Antibody Fv mutants against TOM20

The target is the mitochondrial import receptor subunit TOM20 homolog from Percomorphaceae: KERAGLAKLPDLKDAEAVQKFFLEEIQLGEELLAQGDYEKGVDHLTNAIAVCGQPQQLLQVLQQTLPPPVFQMLLTKLPSISQQLRVLCLAQGDFDT

The starting Fv, numbered sequentially along each chain: VH: QVQLQESGPGLVKPSETLSLTCAVSGHSVTSFYFWGWIRQPPGRGLEWIGSINYYGRTTTNPSLKSRATISVDTSKNQFSLKLNSVTAADTAVYYCARRRIVTQEIDYWGQGTLVTVSS VL: DIQLTQSPSFLSASVGDRVTIICRASQGSFSNLAWYQQKPGKAPKLLIYAASVLESGVPSRFSGSGSGTEFTLTISSLQPEDFATYYCQQSENLILTFGQGTKVEIK

Backbone model:
């Protein structure tokens, strides 16, 4: 079953669905990176970051493990993911924090 | 099917170097994982020694940092541990292991090999 | 570095009992705690990762919960094959730490 970008995000109120989505996107991203498909691999990793509550810790792990050019590619996509994460948080009703 | 198998001498003399190799089958050591070593003294708990990814980036238990070297040989699909200046305290079952990057759990373990440090 | 302390270190139980094992971390971190089962003479086997996610092929009587500094492994109805030593494991800054283990024995 193929995933299509952020249109397929889980219900953010469903912690179990969010965790499952996070782990599945990480596993798929890692597999694609190992196959040399850096663009698709990074896309899936950014999907996982989009639902991560503390993305800085995840980014520290990725910085220490990804090839530098691949990590730079991921950084290039972070502004859009951070924006999308902010939108998703607003949709959950967390307006004053 | 991923399999990990330790090999190396079962007996090492004090002050010498313990050398172990882990052969990986069913998967490439160049894949996006940490490859590492964990040991267990007889009747004791588990102690992480260190890990390496396919780029050669290593992280080592601070207590073993000065003595432990982990390396990868991509042409043989293997990774290795060298532990210098061993003493009787280094007697343990040594496991090689594959660790997932983000969630950091070990999903495959070797069967383990006992290394005894004795005169 | 995170220190992990398991409670109890030793537990005597009967088949059918509900068993709870606690793992406490010395400081809070990302909820990436894992649980392993180890039988004598064998390598550990992954049961639970990410605090609460059951590894494929692990019986549903095993469950994990917790966050922050306190985590639990629960066996809802202990079976004969569950008598083993259980370890928790966490990581921070790529350094792995294991709890000291909990041995579950027949009463």
């Amino acid at each position: 079953k193929e995933r299509a970008g952020l249109a397929k995000l889980p219900d953010l109120k469903d912690a179990e669905a969010v965790q499952k989505f996070f782990l599945e996107e990480i596993q798929l991203g890692e597999e694609l990176l190992a196959q040399g498909d850096y663009e698709k691999g990074v896309d899936h990793l950014t999907n996982a970051i989009a639902v991560c509550g503390q993305p800085q810790q995840l980014l520290q792990v990725l910085q220490q493990t990804l090839p530098p050019p691949v990590f730079q590619m991921l950084l290039t996509k972070l502004p859009s993911i951070s924006q999308q994460l902010r939108v998703l948080c607003l949709a959950q009703g967390d307006f004053d924090t | 099917q991923v399999q990990l198998q330790e090999s190396g001498p079962g007996l090492v003399k004090p002050s010498e170097t313990l050398s172990l190799t882990c052969a990986v089958s069913g998967h490439s050591v160049t894949s996006f994982y940490f490859w590492g070593w964990i040991r267990q003294p007889p009747g004791r708990g588990l102690e992480w020694i260190g890990s390496i990814n396919y780029y050669g980036r290593t992280t080592t238990n601070p207590s073993l940092k000065s003595r432990a070297t982990i390396s990868v040989d991509t042409s043989k699909n293997q990774f290795s541990l060298k532990l210098n200046s061993v003493t009787a305290a280094d007697t343990a079952v040594y496991y090689c292991a594959r660790r997932r990057i983000v969630t950091q759990e070990i999903d495959y373990w070797g069967q383990g090999t006992l290394v005894t440090v004795s005169s | 570095d995170i220190q992990l302390t398991q409670s109890p270190s030793f537990l005597s139980a009967s088949v059918g009992d509900r068993v709870t094992i606690i793992c406490r971390a010395s400081q809070g971190s990302f909820s990436n705690l894992a649980w392993y089962q180890q039988k004598p003479g064998k390598a550990p086997k992954l049961l639970i990762y990410a605090a609460s996610v059951l590894e494929s092929g692990v019986p549903s009587r095993f469950s994990g919960s917790g966050s922050g500094t306190e985590f639990t492994l629960t066996i809802s109805s202990l079976q004969p094959e569950d008598f083993a030593t259980y370890y928790c494991q966490q990581s921070e800054n790529l350094i792995l730490t294991f709890g000291q283990g909990t041995k579950v024995e027949i009463k």

All structures and binding outcomes here are computed predictions, and none comes from an assay.

Introducing light Leu94 to Phe, in CDR-L3, lowers the predicted affinity for the target. Neither version settles into a reliable pose, so no contact explains the loss. One possibility is that a rigid aromatic ring fits this position less well than a smaller aliphatic side chain. The starting design remains the parent sequence.

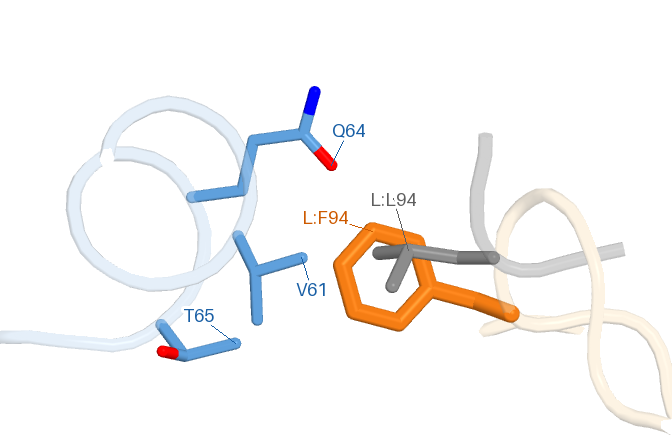
Light Leu94 to Phe, with the old side chain gray, the new one orange, and target Val61, Gln64 and Thr65 blue. The close-ups each come from a single predicted structure, whose polar contacts are dashed; the discussion ignores those that don't recur across predictions.

Given heavy Ser31 to His, in CDR-H1, the mutant is expected to bind about as well as the parent sequence. A small hydroxyl side chain gives way to a larger polar ring, but the placement on the target stays uncertain. Ser31 is retained.

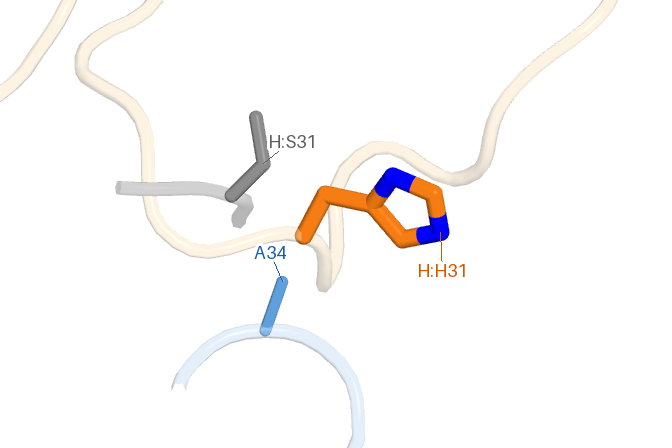
Heavy Ser31 to His, shown with target Ala34.

The pair heavy Ile101 to Ser, in CDR-H3, and light Phe30 to Thr, in CDR-L1, is likely neutral for binding relative to the parent sequence. Both exchange hydrophobic bulk for a small polar group. With no dependable pose before or after, the tie says little about what either position could contribute. Neither replacement is kept.

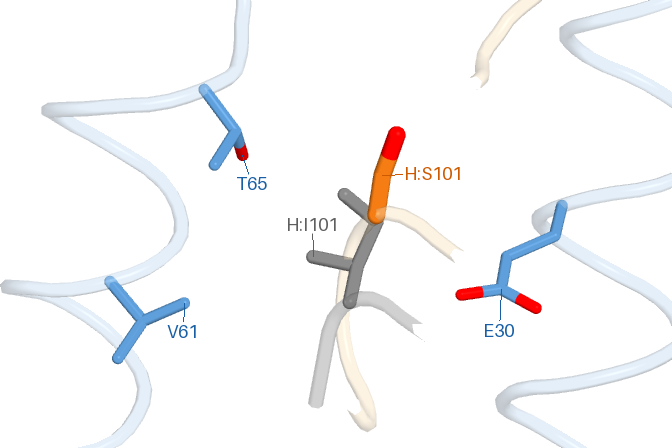
Heavy Ile101 to Ser, shown with target Glu30, Val61 and Thr65.

If heavy Tyr55 to Val, in CDR-H2, and light Leu94 to Ile are introduced together, binding is predicted to weaken. The first removes an aromatic ring and its hydroxyl, while the second only moves a branch point. The modelled complex is too uncertain to assign contacts, and this mutant alone cannot separate the two effects. Both are dropped.

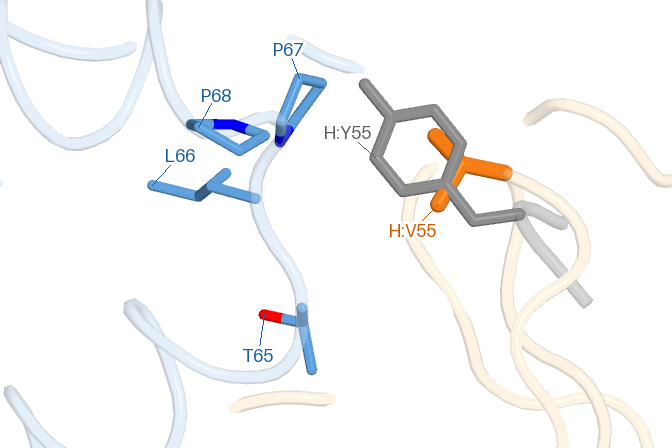
Heavy Tyr55 to Val, shown with target Thr65, Leu66, Pro67 and Pro68.

Introducing heavy Arg57 to His, in CDR-H2, leaves the predicted affinity essentially unchanged. Histidine has less reach than arginine and is mostly uncharged, but neither gives a well-defined binding mode. The parent sequence stands.

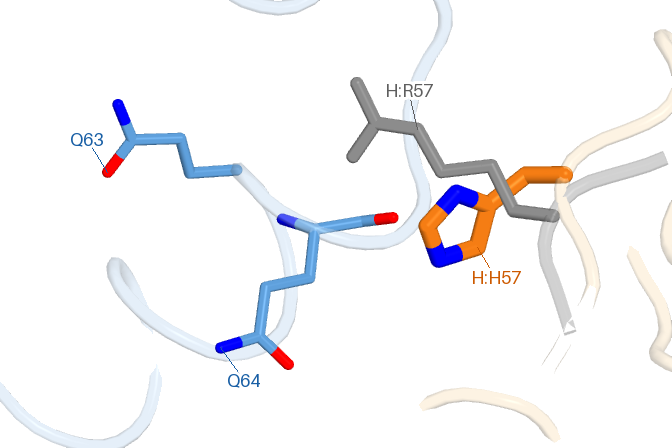
Heavy Arg57 to His, shown with target Gln63 and Gln64.

Given light Leu94 to Ile alone, the mutant is expected to match the parent sequence in binding, and it is not kept. The pose is still unresolved, yet the position seems to accept an aliphatic isomer more readily than phenylalanine. By inference, heavy Tyr55 to Val is the likelier cause of the earlier double mutant's loss.

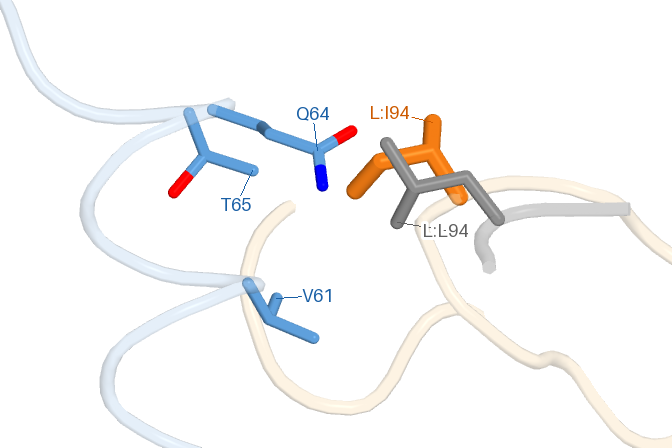
Light Leu94 to Ile, shown with target Val61, Gln64 and Thr65.

Heavy Tyr54 to His, in CDR-H2, is likely neutral for binding relative to the parent sequence. Both side chains are flat rings able to hydrogen bond, which may make them interchangeable here, although there is no trustworthy pose to check this against. Tyr54 stays.

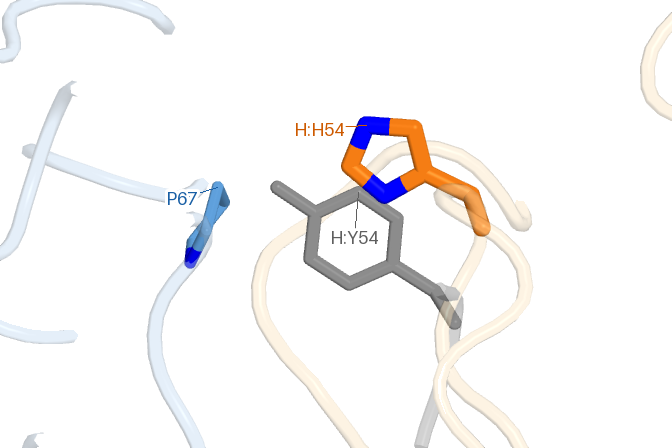
Heavy Tyr54 to His, shown with target Pro67.

If heavy Phe34 to Leu, in CDR-H1, and light Glu92 to Leu, in CDR-L3, are introduced, binding is predicted to improve. The Fv now takes a defined pose, with heavy Leu34 against target Thr65 and light Leu92 against target Gln57, along the same helix. Trimming the ring may let that helix sit closer, and removing the carboxylate may lower the cost of burying CDR-L3. Neither effect is isolated, and both replacements enter the parent sequence.

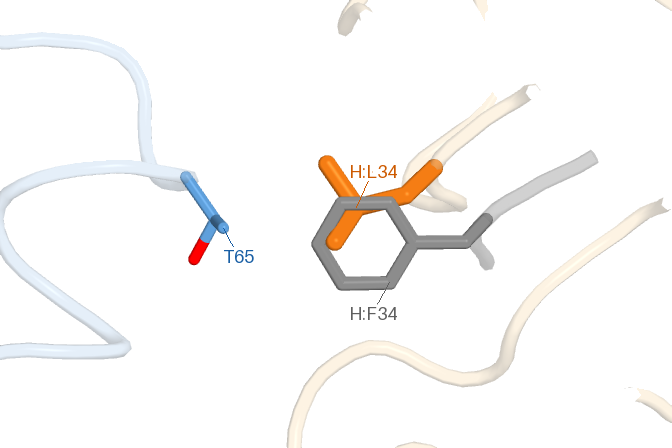
Heavy Phe34 to Leu, shown with target Thr65.

Introducing heavy Phe32 to Leu, in CDR-H1, greatly increases the predicted affinity. The phenylalanine lies against target Leu33, Ala34 and Pro67, while the leucine keeps only Leu33 and Pro67. The new contacts appear in CDR-H3: the backbone of heavy Ile101 hydrogen bonds to target Thr65, heavy Val102 meets target Leu62, and the backbone of heavy Thr103 hydrogen bonds to target Glu30. The smaller side chain plausibly still covers the hydrophobic patch while allowing the neighboring loop to seat. This mutant becomes the parent sequence.

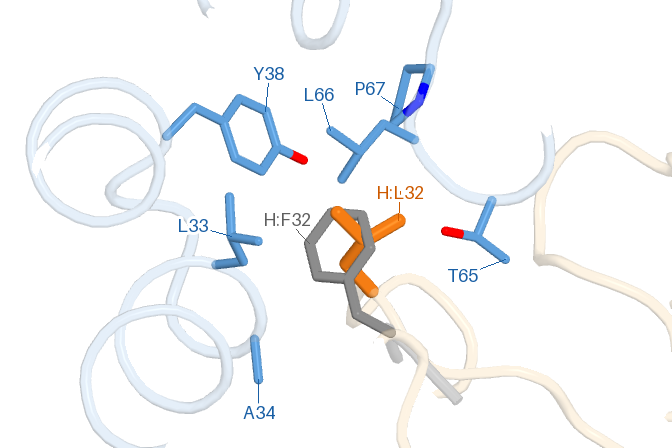
Heavy Phe32 to Leu, shown with target Leu33, Ala34, Tyr38, Thr65, Leu66 and Pro67.

Given heavy Asn53 to Thr, in CDR-H2, and heavy Gln104 to Leu, in CDR-H3, the mutant is expected to surpass the parent sequence in binding. Asn53 has no lasting target contact, and Thr53 just brushes target Thr65. Gln104 only grazes target Val61 and Thr65, whereas Leu104 rests against Val61, a suitable nonpolar partner. Elsewhere, heavy Ser31 and Tyr55 gain hydrogen bonds to the backbone of target Ala34 and Thr65, respectively, and heavy Leu34 again meets target Thr65. The leucine at 104 offers the more direct explanation, but the credit cannot be divided. Both replacements are carried forward.

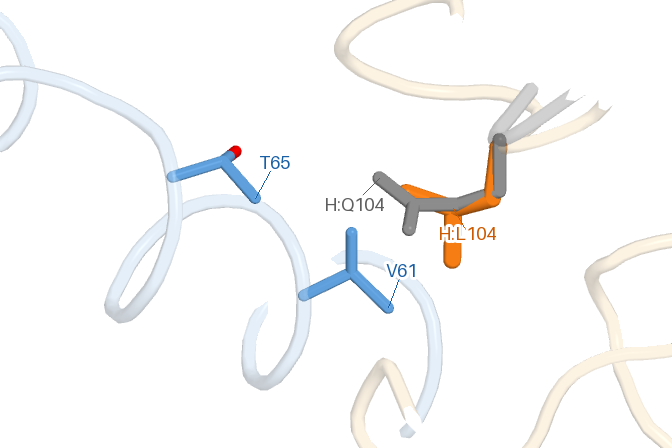
Heavy Gln104 to Leu, shown with target Val61 and Thr65.

The combination of heavy Ile101 to Val and light Asn32 to Tyr, in CDR-L1, is likely neutral for binding relative to the parent sequence. Valine preserves both the backbone hydrogen bond and the packing with target Thr65. Light Tyr32 skims target Leu58 and Val61, where asparagine makes no stable contact, and light Phe30 picks up target Phe22. These additions bring no evident benefit, and neither replacement is kept.

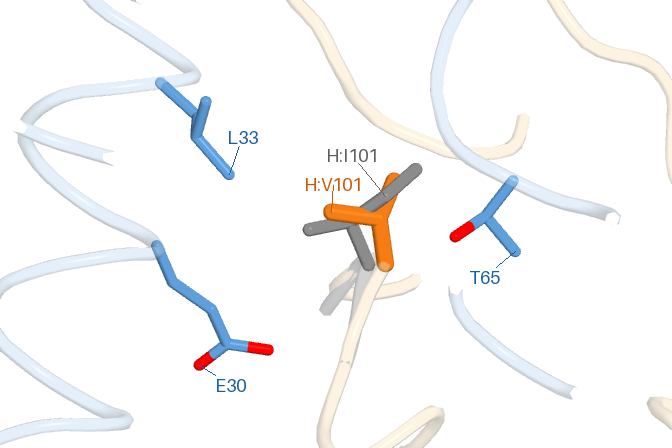
Heavy Ile101 to Val, shown with target Glu30, Leu33 and Thr65.

If heavy Arg57 to Tyr is introduced, predicted binding stays about the same. Arginine hydrogen bonds to the backbone of target Gln63 and Gln64, near the end of their helix, and lies along Gln64. Tyrosine keeps only the packing. Perhaps the bonds are worth little in competition with water, or the ring compensates for them. Arg57 remains.

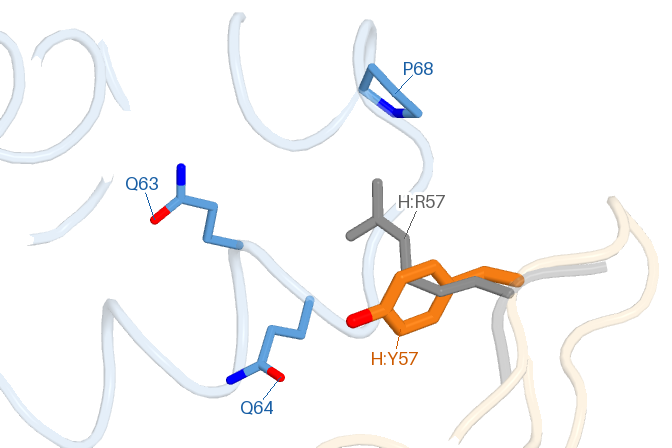
Heavy Arg57 to Tyr, shown with target Gln63, Gln64 and Pro68.

Introducing light Asn32 to Tyr by itself leaves the computed affinity about where it is. Neither side chain holds a steady contact with the target. Light Phe30 gains target Phe22 while light Leu94 loses target Val61, which suggests that packing is merely redistributed. The parent sequence is unchanged.

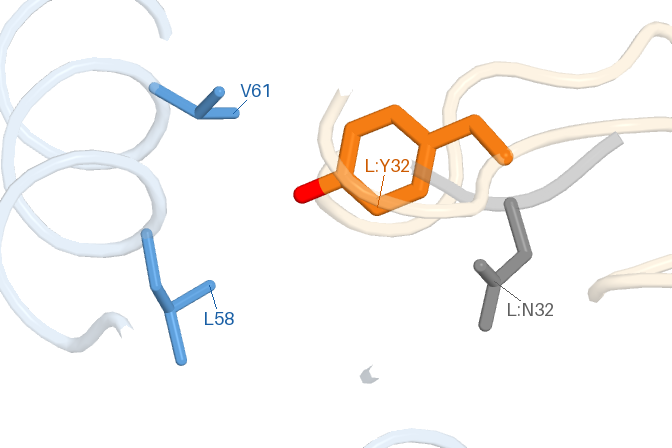
Light Asn32 to Tyr, shown with target Leu58 and Val61.

Given heavy Ile101 to Val and light Ile95 to Leu, in CDR-L3, the mutant is expected to equal the parent sequence in binding. Heavy Val101 again maintains the interactions with target Thr65, so the extra carbon of isoleucine appears dispensable. Light position 95 makes no persistent target contact in either form, and light Ala50 loses its contact with target Leu23 at no clear net cost. Neither replacement is adopted.

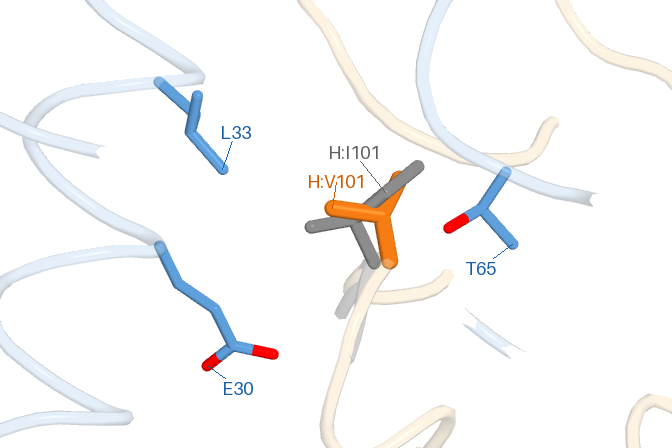
Heavy Ile101 to Val, with target Glu30, Leu33 and Thr65 alongside.

The pair light Asn93 to Asp and light Leu94 to Ile, both in CDR-L3, is likely neutral for binding relative to the parent sequence. Asn93 makes only glancing contact with target Gln60 and Gln64, while Asp93 hydrogen bonds to Gln64. Ile94 retains the leucine's contacts with target Val61 and Gln64 but gives up Thr65. The gain and loss may cancel, or both may be minor. The pair is not kept.

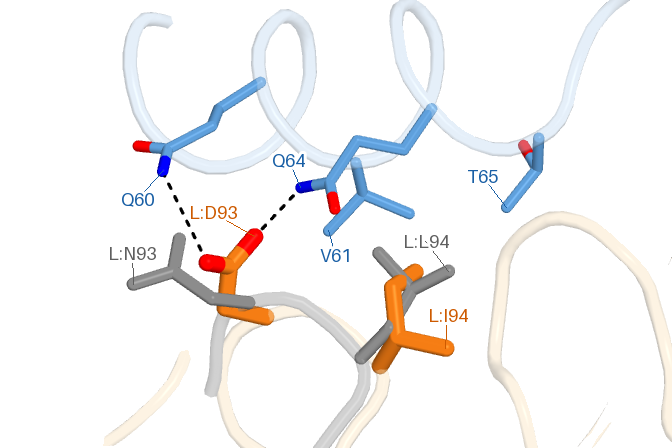
Light Leu94 to Ile and light Asn93 to Asp, shown with target Gln60, Val61, Gln64 and Thr65.

The best design overall carries heavy Phe32 to Leu, Phe34 to Leu, Asn53 to Thr and Gln104 to Leu, together with light Glu92 to Leu. It has a confidently modelled interface and is predicted to bind far better than the starting design.

Its sequence: VH: QVQLQESGPGLVKPSETLSLTCAVSGHSVTSLYLWGWIRQPPGRGLEWIGSITYYGRTTTNPSLKSRATISVDTSKNQFSLKLNSVTAADTAVYYCARRRIVTLEIDYWGQGTLVTVSS VL: DIQLTQSPSFLSASVGDRVTIICRASQGSFSNLAWYQQKPGKAPKLLIYAASVLESGVPSRFSGSGSGTEFTLTISSLQPEDFATYYCQQSLNLILTFGQGTKVEIK

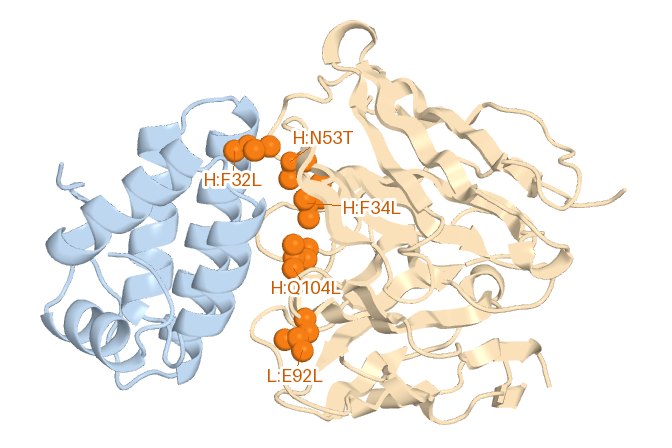
The whole final complex, with the target pale blue, the binder pale orange, and the side chains that differ from the start as orange spheres.

Against this largely helical site, the predictions favor medium-sized aliphatic side chains supported by hydrogen bonds involving the backbone. The clearest preference is for leucine at heavy 32, against target Leu33 and Pro67. Leucines at heavy 34, facing target Thr65, at heavy 104, facing target Val61, and at light 92 are also favored, as is heavy Thr53, though each only as part of a pair.

CDR-H3 carries much of the modelled interface. Heavy 101 accepts isoleucine or valine against target Thr65, heavy Val102 sits among target Ile26, Leu45 and Leu62, and both Val102 and heavy Thr103 hydrogen bond to target Glu30. Around this loop, heavy Ser31 and Tyr33 engage target Ala34, and heavy Tyr55 bonds to the target backbone while covering Leu66 and Pro67. Heavy 57 tolerates arginine or tyrosine beside target Gln64. In the light chain, Phe30 lies on target Gln57, Leu58 and Val61, Tyr49 hydrogen bonds to target Gln27, and position 94 takes leucine or isoleucine against target Val61 and Gln64.

The predictions argue against phenylalanine at heavy 32. More tentatively, because the evidence comes from designs without a reliable pose, they disfavor phenylalanine at light 94 and valine at heavy 55. Extra contacts from light 32 or 93 bring no predicted gain in the mutants tried.